User: The target is an LHH domain-containing protein from Pseudomonadota, with this sequence: MSGIDGFQKHHIIPQQLKNHALLKEAGMNIHSIKNVIYLPRSADAHPTRTIHRGSHPKYTNSIEKKMDNLLKIGQNNNWTQTEYKDALRELIRSERANLRSGKTILNKNSIRTKGC

The starting design is an 80-residue minibinder: SMSRPQIKQRISAMVREKRPLMRRLRRMRRAAAARGARRVEDFPPADRAEYEGIAARIDRIDGRILRLMHRLEDALIAAQ

Predicted complex (target, then binder):
């Protein structure tokens, strides 16, 4: 899906983490549509929702920590590829929900207009 | 139910509707700042009412856009 004015396409598992061992264990392509979300592009586009501008090292570090934890759990429990895949899908689904609701913010400079 | 091209077309129309409203708000803030009113609460009452009305309209448009984008995302995910 091409660009939509006022919105930008992003990877829920950031591309910076494309070589993480959890992706290899799960057999997941980082470019899968299940790993894509559209978020507001500009500070003026949405007063209360997640705003995406530029790189997001705090978000990436948070995702990496969660992926590290899932990899460790999977190794300790001798997970199959299917079990790794299911856990990764649940992480992605959970983060999509957090980004949609604004519980997770990619940019600390989120802007809110009065009247919400 | 709406097709994916129809959803995209509706989103594009609402984004176009939003642009002049955003420009109006920016102009109102600039004009108010020139008179020393740094916060919307400091605008003259008529200006504040207009600003807040336009902002509420933008919020409603953005809510509809986002709902349609969620629908589009869910449809793309389900197609796999």
């Amino acid at each position: 899906m091409s660009g939509i004015d006022g919105f930008q396409k992003h990877h829920i598992i950031p591309q910076q983490l494309k070589n993480h061992a959890l992706l290899k264990e799960a057999g997941m392509n980082i470019h899968s549509i299940k790993n894509v979300i559209y978020l507001p592009r500009s500070a003026d586009a949405h007063p209360t929702r997640t705003i995406h501008r530029g790189s997001h090292p705090k978000y990436t570090n948070s995702i990496e920590k969660k992926m590290d934890n899932l990899l460790k759990i999977g190794q300790n429990n001798n997970w199959t590829q299917t079990e790794y895949k299911d856990a990764l899908r649940e992480l992605i689904r959970s983060e999509r929900a957090n980004l949609r609701s604004g519980k997770t913010i990619l940019n600390k400079n989120s802007i809110r207009t009065k009247g919400c | 139910s709406m097709s994916r091209p129809q959803i995209k077309q509706r989103i594009s129309a609402m984004v176009r509707e939003k642009r002049p409203l955003m420009r109006r708000l920016r102009r109102m803030r600039r004009a108010a700042a020139a008179r020393g009113a740094r916060r919307v609460e400091d605008f003259p009452p008529a200006d504040r009412a207009e600003y807040e009305g336009i902002a509420a309209r933008i919020d409603r448009i953005d809510g509809r856009i986002l709902r349609l984008m969620h629908r589009l995302e869910d449809a793309l995910i389900a197609a796999q």

What is the site like?

Expert: It takes in the target's N-terminal loop, M1 to G6, the hydrophobic strand residues F7, I37 and Y38, and the stretch from P40 to T48. Target I33 and K34 lie in a loop, and a helix supplies the positively charged R96 and R100. All structures here are models, and the binding outcomes are predicted from them rather than measured. Each trial is compared with the template, meaning the best design so far. That is initially the starting design, which has no reliable placement on the target.

User: What does K8W, in the binder's first helix, do?

Expert: It is predicted to leave binding about the same. Exchanging a charged lysine for a large aromatic ring leaves the placement uncertain, so there are no contacts to compare. The template stays.

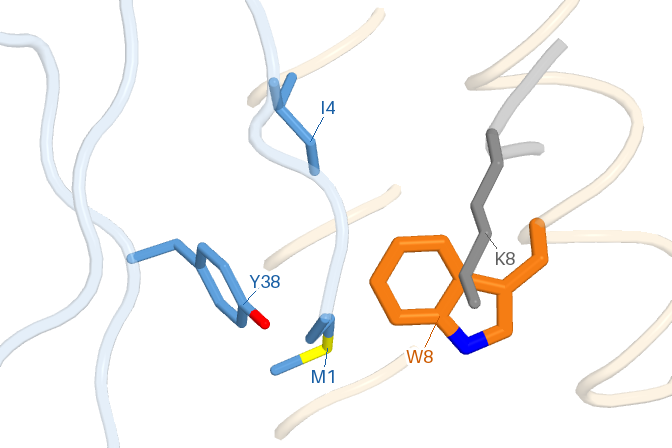
Binder K8W with target M1, I4 and Y38, showing the old side chain in gray, the new one in orange and target residues in blue. These views use one predicted model apiece and draw its polar contacts as dashes; a bond that most other predictions lack is treated as absent in the text.

User: And V15A, further along that helix?

Expert: Predicted binding hardly changes. Trimming valine to alanine removes some hydrophobic surface, and the binder still finds no definite position. V15 is retained.

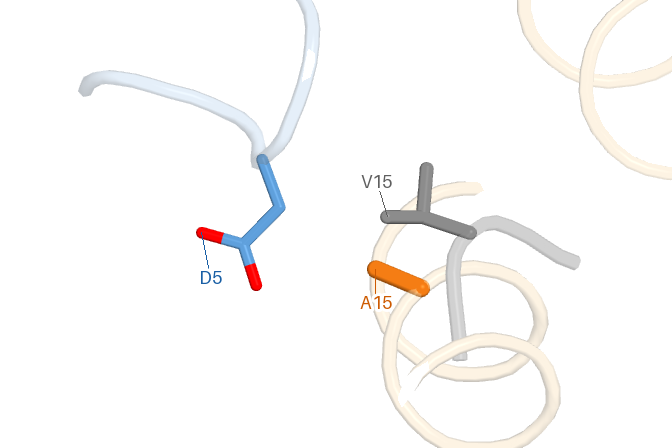
Binder V15A with target D5.

User: What about A55D in the second helix, together with Q80E at the C-terminus?

Expert: The pair is predicted to make little difference to binding. It adds negative charge at widely separated positions without settling how the binder sits, and neither substitution is kept.

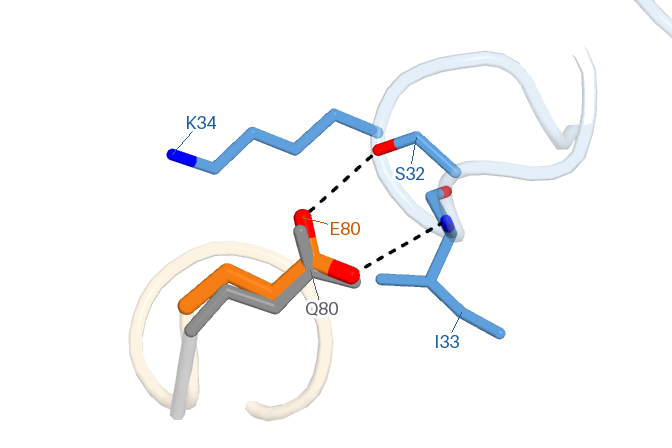
Binder Q80E with target S32, I33 and K34.

User: How does L66M, in the second helix, fare?

Expert: This substitution is predicted to improve binding. The binder now takes a well-defined position, with M66 resting against target F7. Methionine is longer and more flexible than branched leucine, which may let it fit the aromatic ring more comfortably. The L66M variant becomes the template.

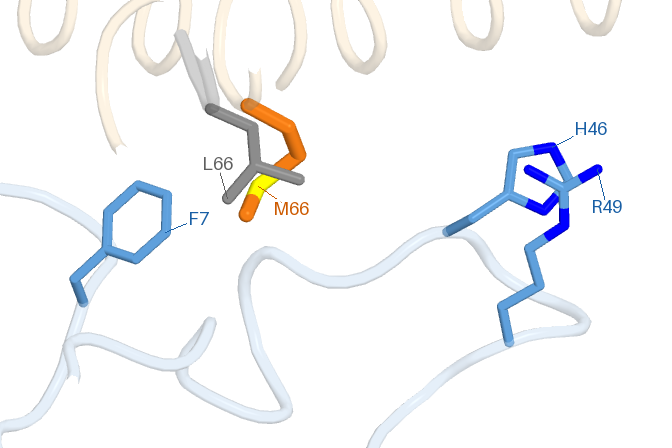
Binder L66M with target F7, H46 and R49.

User: What happens with I65K and I77Q, both in the second helix?

Expert: Together they are predicted to impair binding severely. In the template, binder I65 lies against target F7, and binder I77 against target K34 and R96. The variant has no dependable placement. Putting a charge beside F7 could be costly, as could losing hydrophobic contact with the long lysine and arginine side chains, but the trial cannot separate the two. Both isoleucines stay.

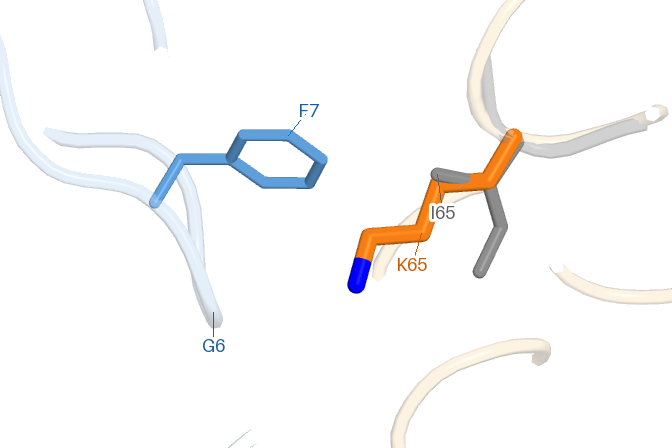
Binder I65K, laid onto the template's pose, with target G6 and F7.

User: And D59M, earlier in the same helix?

Expert: Binding is predicted to stay roughly level. Binder D59 only grazes target H46, whereas methionine makes fuller contact with it and the binder shifts position. That extra contact brings no evident advantage, so the template is unchanged.

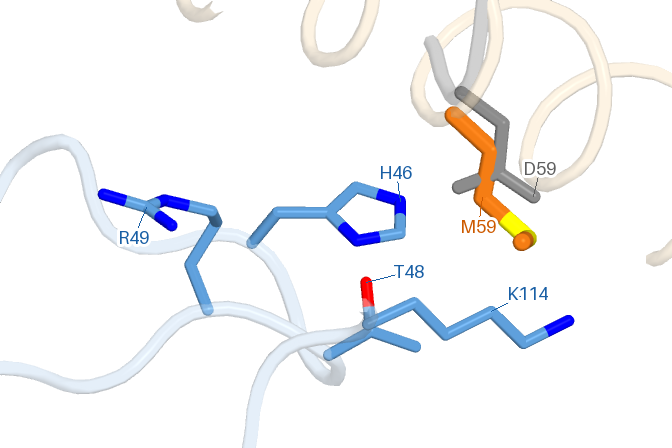
Binder D59M with target H46, T48, R49 and K114.

User: What does E73T, also in the second helix, do?

Expert: It is predicted to diminish binding. Binder E73 forms salt bridges with target R96 and R100, hydrogen-bonds to the backbone of target Y38, and nestles against I37 and Y38. With threonine, the binder's placement becomes uncertain. A short, neutral side chain probably lacks both the reach and the charge to link the strand with the arginines. E73 is kept.

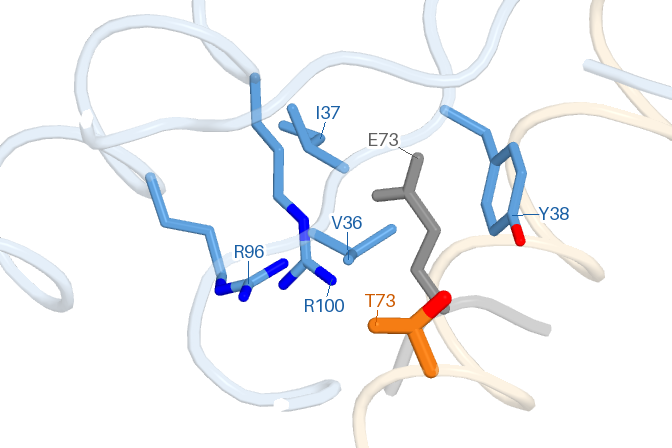
Binder E73T with target I37, Y38, R96 and R100.

User: How about R19K in the first helix with H70W in the second?

Expert: No appreciable change in binding is predicted. Binder R19 forms salt bridges with target D5 and D44, though it also sits near the like charge of target R41. Lysine there holds no consistent contact. Binder H70 leans on target R100 and makes a backbone hydrogen bond to it, while tryptophan keeps only the packing. Binder M66 also gains contact with target H46. The losses and gains may offset each other, and neither substitution is carried forward.

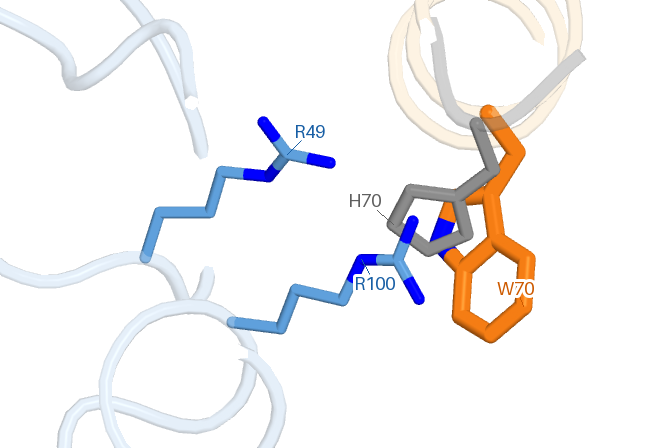
Binder H70W with target R49 and R100.

User: What comes of K18E, in the first helix, combined with M66L?

Expert: This trial is predicted to diminish binding sharply. In the template, binder K18 hydrogen-bonds to the backbone of target D44, and binder M66 meets target F7. The variant cannot be placed reliably. Glutamate cannot donate that hydrogen bond and may be repelled by D44, but M66L also undoes a favorable substitution, so the cost of K18E alone is unknown. The template stands.

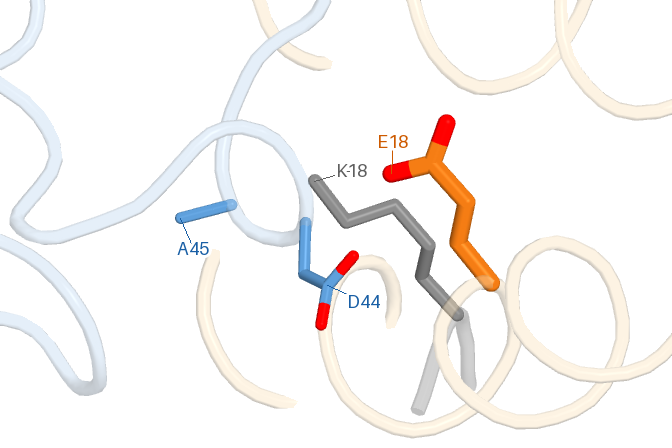
Binder K18E with target D44 and A45.

User: And V15F with E73G?

Expert: The combination is predicted to impair binding greatly, and no clear arrangement of the complex remains. Binder V15 only brushes target D5, G6 and F7, and phenylalanine may be too bulky there. Glycine removes the side chain that links target Y38, R96 and R100, and it tends to destabilize helices. The E73T result makes the loss of glutamate a likely contributor, although the share due to V15F is unresolved. Neither is kept.

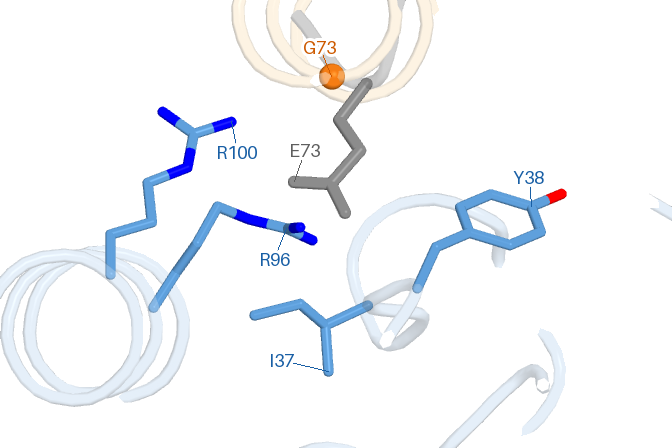
Binder E73G, laid onto the template's pose, with target I37, Y38, R96 and R100.

User: What does D62H, in the second helix, do?

Expert: It is predicted to boost binding substantially. Binder D62 makes only glancing contact with target H46, and histidine makes similarly light contact with target P40 and R49, which does not explain so large an effect. Elsewhere, binder S12 gains a hydrogen bond to target D5, while binder K18 and D59 settle against target D44 and H46, respectively. Histidine may therefore help indirectly, by letting both helices seat better. This variant becomes the template.

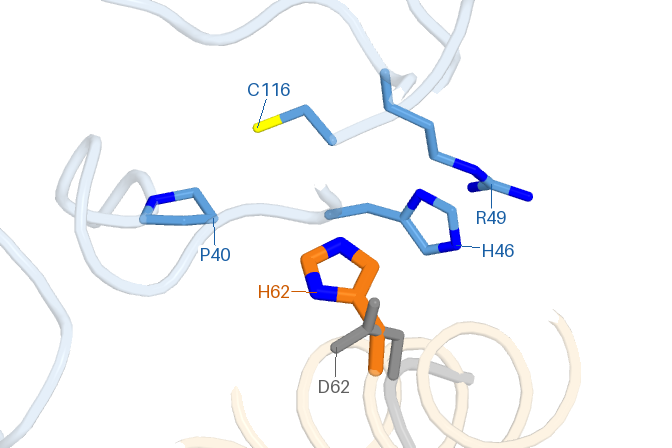
Binder D62H with target P40, H46, R49 and C116.

User: How does M69I, further along that helix, compare?

Expert: It is predicted to bind about as well as the template. Both side chains sit against the hydrophobic patch of target I4, F7 and Y38. Binder I11 and L72 gain contact with target I4, while binder V15, K18 and M66 lose their packing against target G6, D44 and P40, respectively. This looks like an even trade, and the substitution is not adopted.

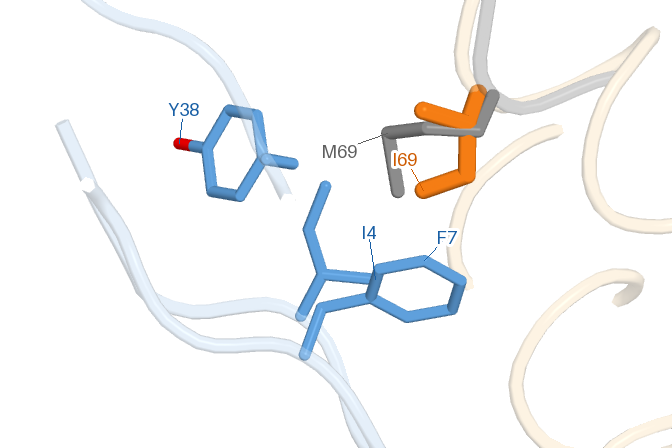
Binder M69I with target I4, F7 and Y38.

User: What about D59T and L76I, both in the second helix?

Expert: Predicted binding is essentially unchanged. In this template, binder D59 touches target H46 and forms a salt bridge with target R49, whereas threonine hydrogen-bonds to H46. At binder position 76, leucine and isoleucine both contact target M1 and I33, as suits their similar chemistry. The hydrogen bond from binder S12 to target D5 is lost, as is the contact of binder V15 with target G6. The template stays.

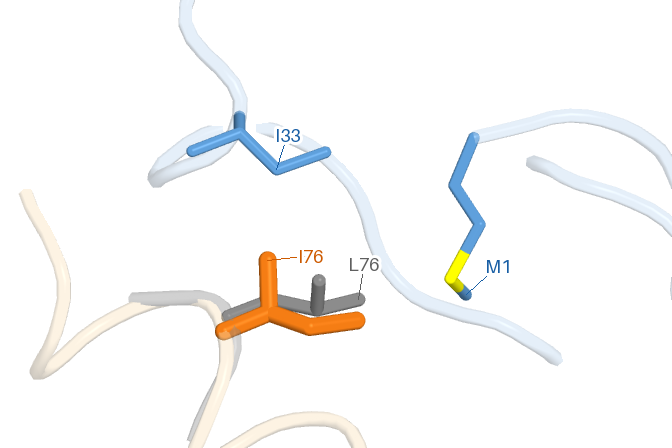
Binder L76I with target M1 and I33.

User: And H70Y on its own?

Expert: The substitution is predicted to be about neutral for binding. Tyrosine lies against target R100 as histidine does and hydrogen-bonds to its backbone, while binder K18 loses its packing against target D44. Flat rings often pair well with arginine, which may be why either serves. H70 remains.

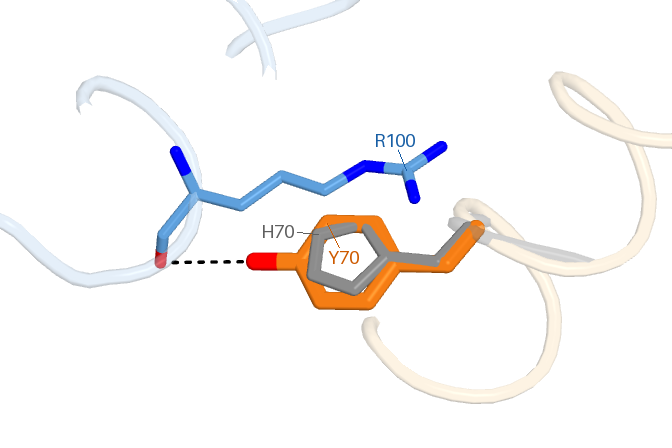
Binder H70Y with target R100.

User: What happens with K8I and S12E, a turn apart in the first helix?

Expert: They are predicted to improve binding. Binder K8 only skims target residues M1 to I4, whereas isoleucine packs against M1 and I4. Binder S12 already touches and hydrogen-bonds to target D5. Glutamate bonds to the D5 backbone and contacts both I4 and D5, though binder K18 loses its packing against target D44. A hydrophobic side chain and a longer hydrogen-bond acceptor plausibly hold the target's N-terminal loop better, but neither can be credited alone. Both enter the template.

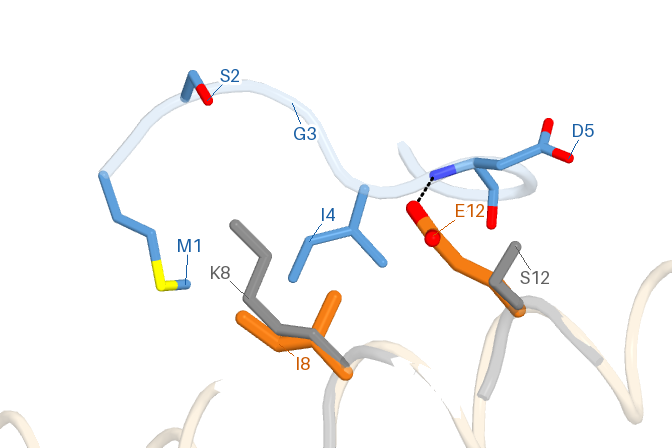
Binder K8I and S12E with target M1, S2, G3, I4 and D5.

User: How do D59R and M69V fare together?

Expert: This pair is predicted to boost binding. Binder D59 has no stable target contact in the current template, and arginine only just reaches target C116. Valine at binder position 69 keeps methionine's contacts with target F7 and Y38 but gives up I4. Binder I11 moves from target F7 to I4, and binder R26 now rests on target P47 and hydrogen-bonds to its backbone. Binder E12 and M66 lose contact with target I4 and P40, respectively. The benefit may come from this wider rearrangement and cannot be assigned to either substitution. Both are carried forward.

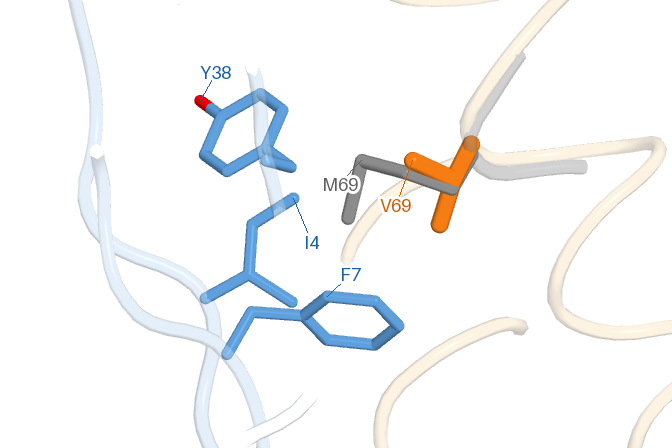
Binder M69V with target I4, F7 and Y38.

User: What about H70D with Q80F?

Expert: They are predicted to impair binding heavily. Aspartate at binder position 70 stays against target R100 and forms salt bridges with R49 and R100, but the backbone hydrogen bond is gone. Phenylalanine at position 80 touches target I33, as glutamine does. The binder shifts, bringing its V15 and K18 against target A45 and D44, and its E12 near the like charge of target D5. Binder R19 loses its salt bridge to D5, and binder M22 comes away from target D44 and H46. The new salt bridges seem not to repay the disturbance along the first helix, though either substitution could cause it. Neither is kept.

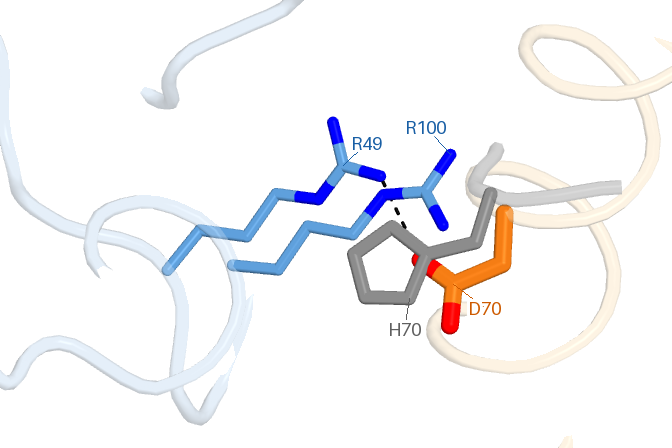
Binder H70D with target R49 and R100.

User: Which design ranks best overall?

Expert: The design carrying K8I, S12E, D59R, D62H, L66M and M69V. It is predicted to bind far better than the starting design, and its interface is modeled with confidence. Its sequence is: SMSRPQIIQRIEAMVREKRPLMRRLRRMRRAAAARGARRVEDFPPADRAEYEGIAARIRRIHGRIMRLVHRLEDALIAAQ

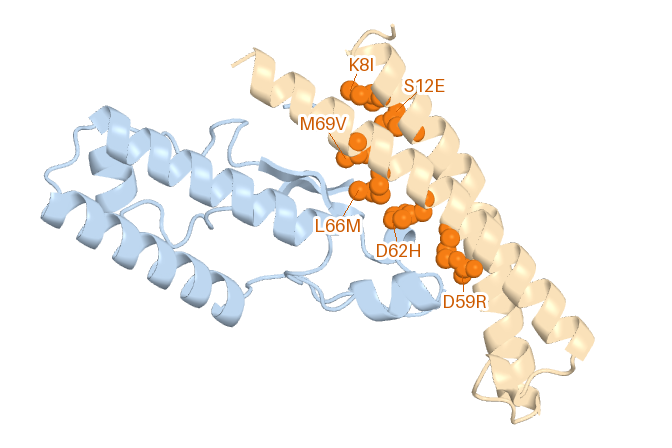
The whole final complex, with the target in pale blue, the binder in pale orange and side chains that differ from the start as orange spheres.

User: What does this target want from a binder?

Expert: The predictions favor a hydrophobic face on the binder's second helix, with I65, M66 and V69 around target F7, V69 also on Y38, and L76 and I77 against target M1, I33, K34 and R96. Within that face they favor glutamate at 73, reaching the target's Y38 backbone, R96 and R100. Methionine is preferred to leucine at binder position 66, and histidine is strongly preferred to aspartate at 62 despite its light contact. Position 69 accepts several aliphatic side chains, and position 70 accepts several rings against target R100.

On the first helix, the favored design holds the target's N-terminal loop with hydrophobic I8 and I11 and hydrogen-bonding E12. The binder's basic K18 and R19 meet target D44, with R19 also reaching D5, while binder M22, L25, R26 and R29 follow the target's H46 to T48 loop.

The predictions argue against a short, neutral residue at 73, and against the pairs I65K with I77Q, K18E with M66L, and H70D with Q80F. They also favor judging the interface as a whole, since a new contact or salt bridge can accompany unchanged or much weaker predicted binding.